# Fitting a nanobody to an acidic patch on CheY

The surface this nanobody covered was a helix rich in acidic side chains, together with the loops beside it and a small nonpolar patch. It belongs to CheY, a chemotaxis response regulator from Chitinophaga. All structures and binding effects here are model predictions, not experimental findings.

Target sequence: MIKSILLIDDDADEISILNEAVEMAGSDSTCDWAEGAEKAYGVLRITKPDLILLDYNMPGADGLMCLTEIKKKKELQHIPVIMYSTCINFDMQREAMIKGAFRCIQKPASVYDLVKELKYLFAEV

Starting nanobody: QVQLQESGGGLVQAGGSLRLSCAASGRISSKLWIGWFRQAPGKEREFVATVKLKRGFTVYADFVKGRFTLSRDNAKNMVYLQMNSLKPEDTAVYYCGARESGDRIRRPGSYDYWGQGTQVTVSS

Residues are numbered sequentially along each chain, not by an antibody scheme. Each variant was made from, and compared with, the best design so far, called the parent sequence. Mutations were always in the nanobody.

## 1. K31→G + G102→E

K31 in CDR1 only grazed the target's D13, while G102 in CDR3 hydrogen-bonded to it through the backbone. For this variant, the interface was predicted to bind worse, and no reliable pose emerged. Removing a positive charge and adding a negative one may both be unfavorable beside an acidic helix.

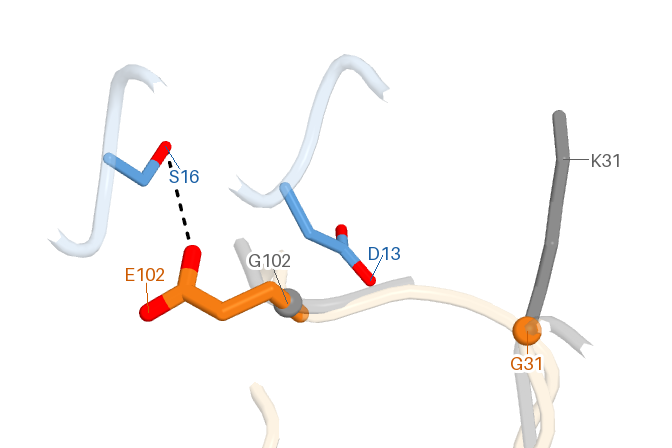
G102→E and K31→G near the target's D13 and S16, with old side chains in gray, new ones in orange and target residues in blue. The close-ups each come from a single predicted structure, whose polar contacts are dashed; the description keeps to bonds found in a majority of the models.

## 2. R106→I

R106 in CDR3 formed a salt bridge with the target's E20. In the model, R106→I appeared to compromise binding severely. The nanobody had no dependable placement, perhaps because a greasy side chain replaced a charge that complemented the surface.

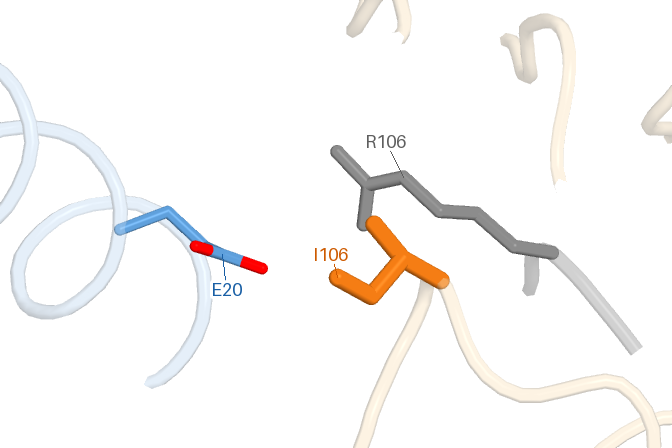
R106→I with the target's E20.

## 3. W33→R

W33 in CDR1 donated a hydrogen bond to the target's D13. The sequence containing W33→R was predicted to bind about as tightly as the parent, which was kept. Arginine made a salt bridge with D13, and the nanobody's K31 reached the target's D10 and D11, but T58 lost its backbone pairing with the target's A109. Gains and losses may have cancelled.

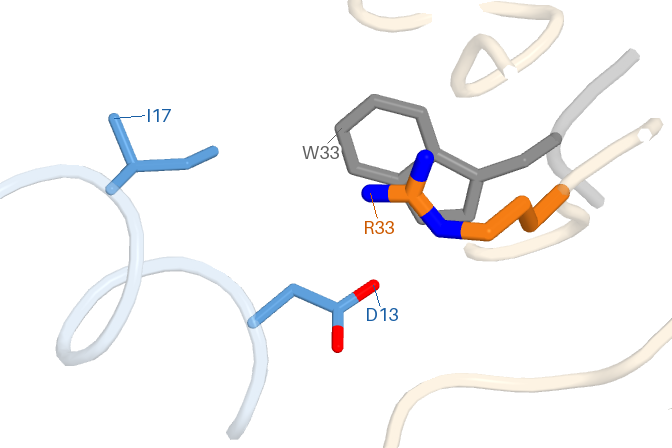
W33→R with the target's D13 and I17.

## 4. T58→Y + S101→L

T58 in CDR2 hydrogen-bonded to the backbone of the target's A109, and S101 in CDR3 brushed D13. This variant's modelled interface bound better, and it became the parent sequence. Y58 kept the backbone-to-backbone bond and rested against A109, while L101 stayed peripheral. The ring's added contact was a plausible cause, though neither mutation was tested alone.

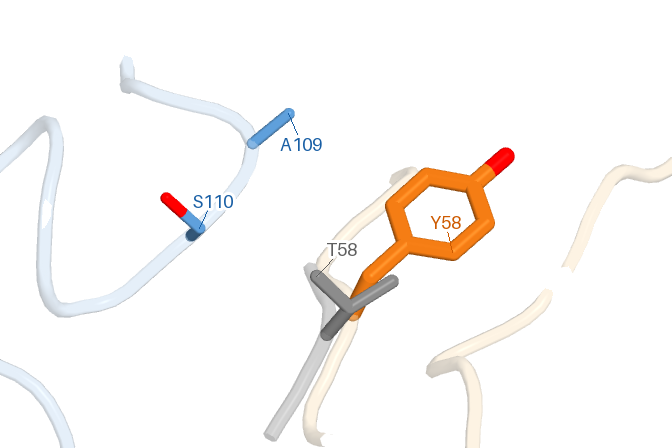
T58→Y with the target's A109 and S110.

## 5. L101→S + R106→K

L101 had little contact with the target's D13, and R106 paired with E20. In the prediction, these mutations appeared to boost binding greatly, and both were carried forward. The restored serine remained marginal and K106 made no steady target contact, so the contacts did not explain the gain. Given the isoleucine result, positive charge at 106 may have mattered more than the salt bridge itself.

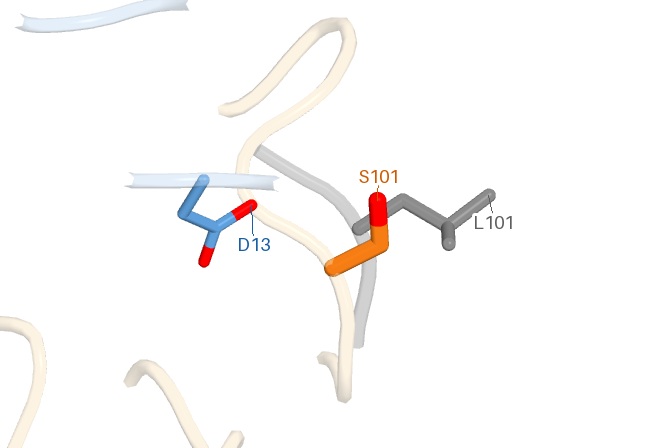
L101→S with the target's D13.

## 6. K52→N + R55→W

In CDR2, K52 formed salt bridges with the target's D11 and D13. R55 paired with E14, lay against K107 despite their like charges, and hydrogen-bonded to the backbone of P108. The sequence containing both mutations was predicted to bind far more loosely, with no trustworthy pose. Neutral side chains could not replace those salt bridges, a likely cause, although the blame could not be divided.

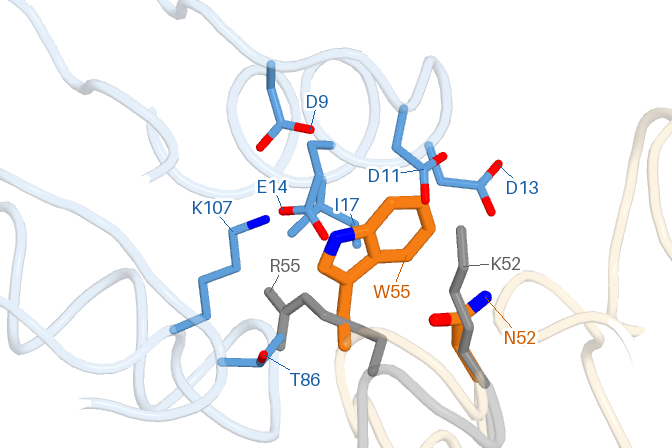
R55→W and K52→N, overlaid on the parent's pose, with target residues including D11, D13, E14 and K107.

## 7. Y58→L

Y58 lay against the target's A109 and shared a backbone hydrogen bond with it. For the Y58→L variant, computed binding was worse. The hydrogen bond survived but the packing did not, suggesting that a flat ring suited this loop better than a branched side chain.

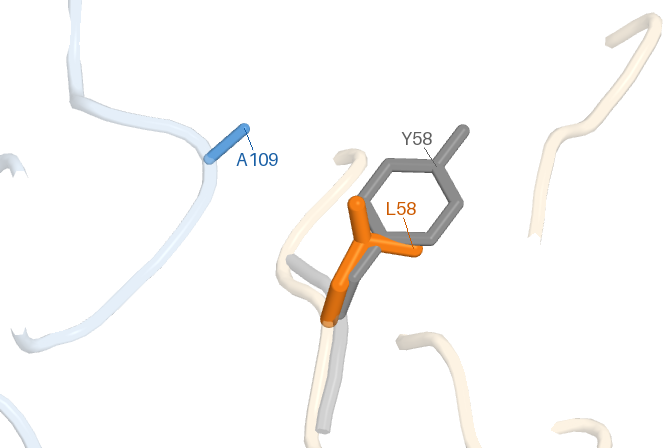
Y58→L with the target's A109.

## 8. S101→N

S101 sat at the fringe of the interface, by the target's D13. According to the model, S101→N appeared to weaken binding. Asparagine was just as peripheral, so the contacts offered no explanation.

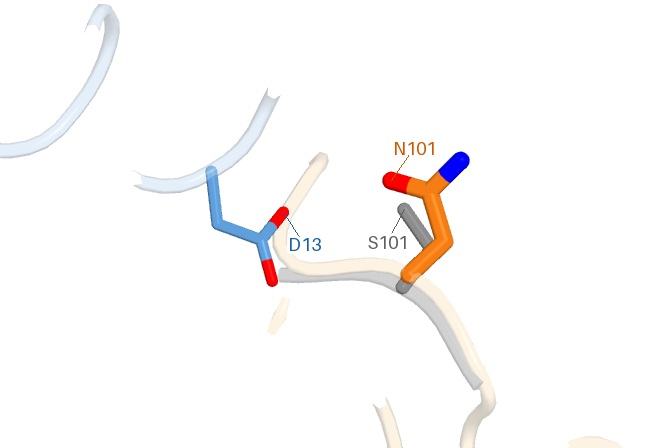
S101→N with the target's D13.

## 9. G102→Y

G102 held the target's D13 through its backbone alone. The sequence containing G102→Y was predicted to bind more tightly and became the new parent. Tyrosine kept that bond, lay along D13, S16, I17 and E20, and hydrogen-bonded to E20, although the nanobody's R55 lost its packing against E14. The ring probably helped by covering bare helix while offering a polar tip to the acid.

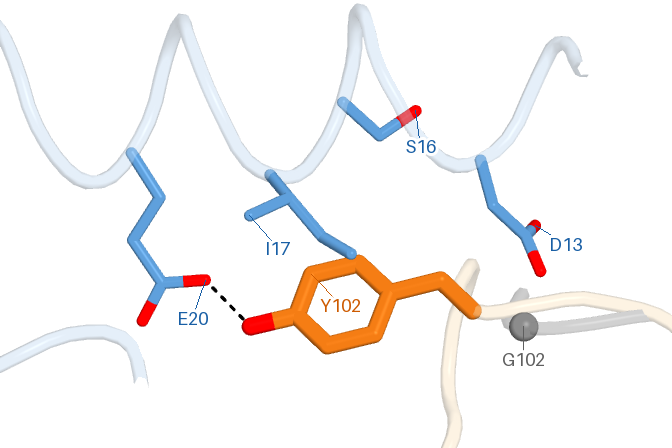
G102→Y with the target's D13, S16, I17 and E20.

## 10. F57→V + Y58→F

F57 in CDR2 nestled among the target's I17, A109, S110 and V111, while Y58 at this stage held only its backbone bond to A109. The variant's interface was predicted to bind much worse. V57 no longer reached I17 or V111. F58 kept the backbone bond and leaned on A109, and R55 gained contact with the target's T86. Uncovering the nonpolar patch was the likelier cause, though the loss of the tyrosine hydroxyl was not tested separately.

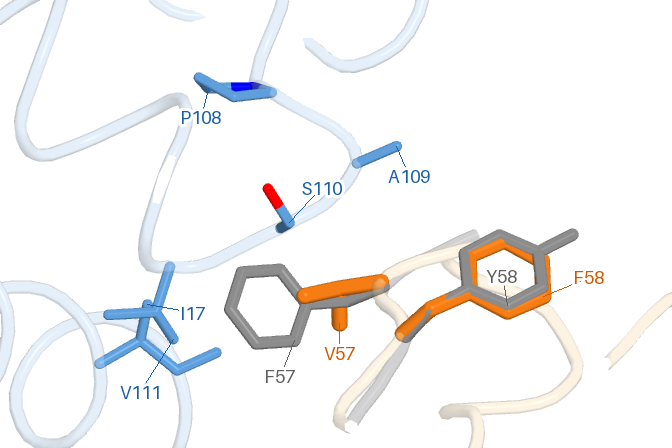
F57→V and Y58→F with the target's I17, P108, A109, S110 and V111.

## 11. S101→F

S101 still only skimmed the target's D13. In the calculation, S101→F appeared to be neutral for binding, so serine stayed. The ring found no new contacts, suggesting that there was room here but little to grip.

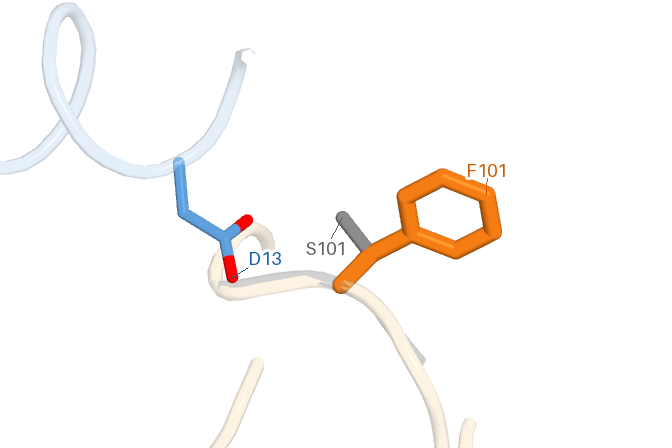
S101→F with the target's D13.

## 12. G56→L + Y102→H

G56 in CDR2 lightly touched the target's A109, and Y102 stretched along the helix from D13 to E20. The sequence containing this pair was predicted to bind more loosely. L56 added no real contact. H102 kept the hydrogen bonds to D13 and E20 and gained one to S16, but no longer lay against E20. Either the smaller ring or the loss of glycine's flexibility could have been responsible.

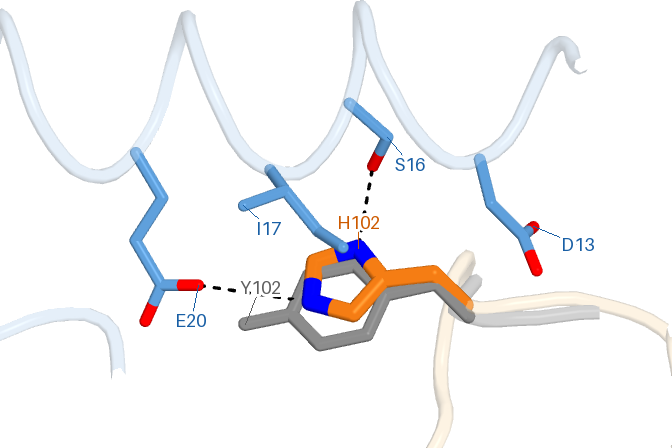
Y102→H with the target's D13, S16, I17 and E20.

## 13. K52→L + Y102→G

K52 bridged the target's D11 and D13, and Y102 covered the neighboring helix. For this variant, modelled binding was far worse, and no convincing pose was found. The sequence differed from the parent established in variant 5 only by K52→L. Since that design had docked with glycine at 102, the missing lysine was the likely reason the pose was lost.

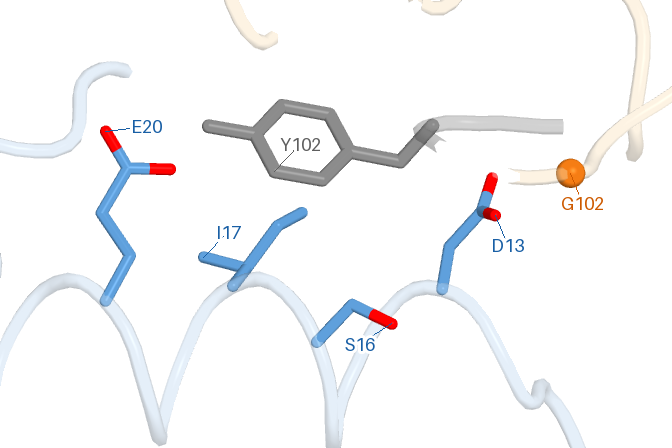
Y102→G, overlaid on the parent's pose, with the target's D13, S16, I17 and E20.

## 14. K52→I + Y102→T

The same nanobody residues changed again: K52, between the target's aspartates, and Y102, along its helix. In the model, the pair appeared to damage binding badly, leaving the pose uncertain. Isoleucine cannot form salt bridges, and threonine was probably too short to stand in for the ring.

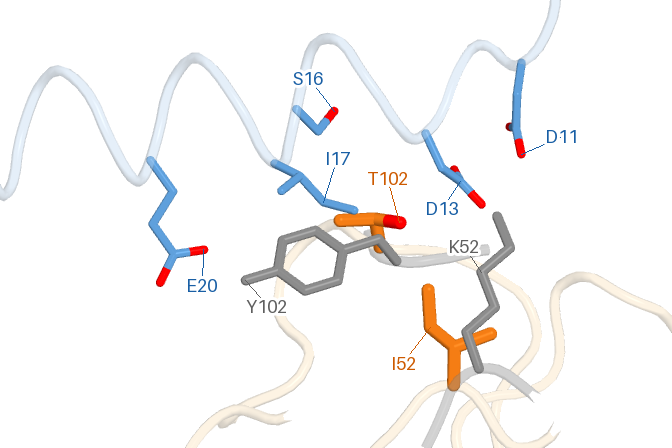
Y102→T and K52→I with the target's D11, D13, S16, I17 and E20.

## 15. W33→L + G56→P

W33 hydrogen-bonded to the target's D13, and G56 sat loosely beside A109. The sequence containing these mutations was expected to bind less tightly. L33 lost the hydrogen bond, and P56 only grazed the target's T86, P108 and A109. The missing donor, a stiffened CDR2, or both may have been the cost.

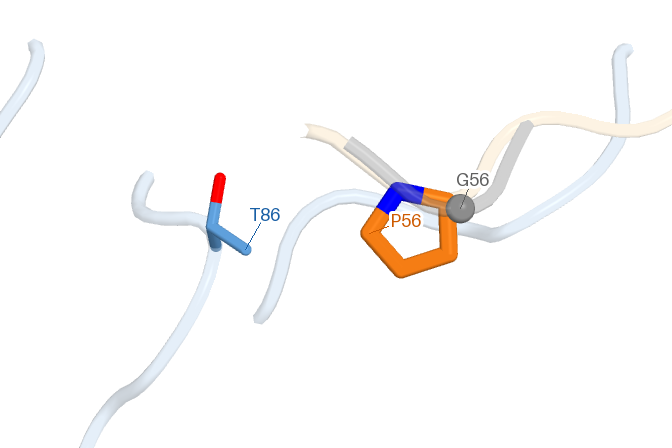
G56→P with the target's T86.

## 16. W33→K

W33 again began as a hydrogen-bond partner of the target's D13. For the W33→K variant, the interface was predicted to bind far worse. Lysine made a salt bridge with D13, but the nanobody's Y102 lost its packing against E20. Arginine had been tolerated in an earlier parent, so a broad, flat group may have mattered more than charge, perhaps by supporting CDR3.

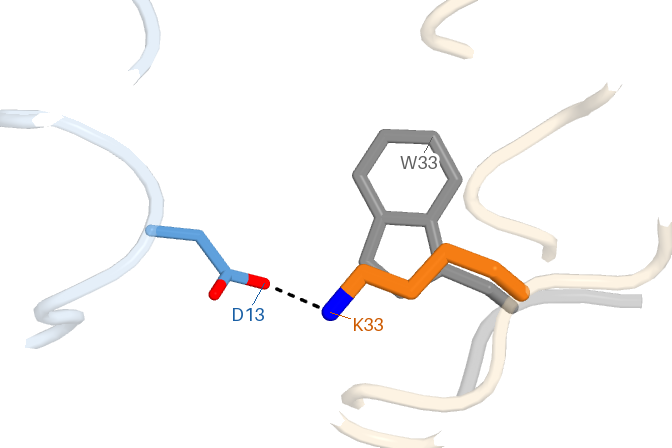
W33→K with the target's D13.

## What this target wants

The best design was variant 9, which carried T58→Y, G102→Y and R106→K and was predicted to bind far better than the start.

Final nanobody: QVQLQESGGGLVQAGGSLRLSCAASGRISSKLWIGWFRQAPGKEREFVATVKLKRGFYVYADFVKGRFTLSRDNAKNMVYLQMNSLKPEDTAVYYCGARESYDRIKRPGSYDYWGQGTQVTVSS

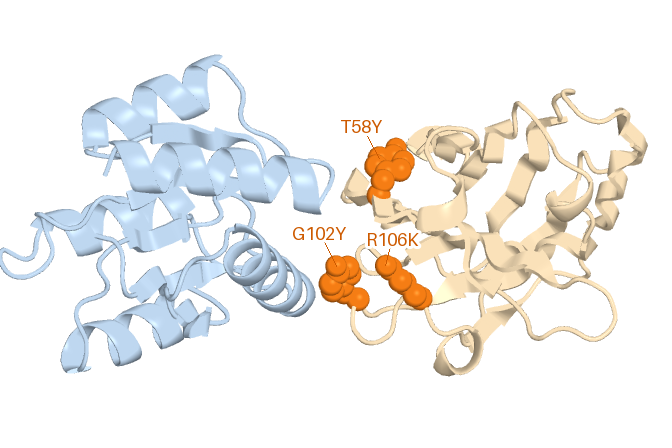
The whole final complex, with the target in pale blue, the nanobody in pale orange and side chains that differ from the start as orange spheres.

The predictions favored positive charges facing the target's acids. In the final model, the nanobody's K52 paired with D11 and D13, K31 with D11, and R55 with E14. Every variant that replaced K52 lost its pose, though each also carried another mutation. At 106, lysine was in the best design despite having no steady partner, while isoleucine fared poorly.

Aromatic side chains carried the rest: W33 donating a hydrogen bond to the target's D13, F57 covering I17 and V111, Y58 pairing its backbone with A109, and Y102 lying along the helix to E20. Position 101 offered little contact, and serine sufficed.

The predictions argued against stripping those positive charges, shrinking those rings or putting lysine at 33, and more tentatively against adding an acid at 102 or replacing G56. They favored a binder that matches the acidic patch in charge and covers the surface around it with flat rings.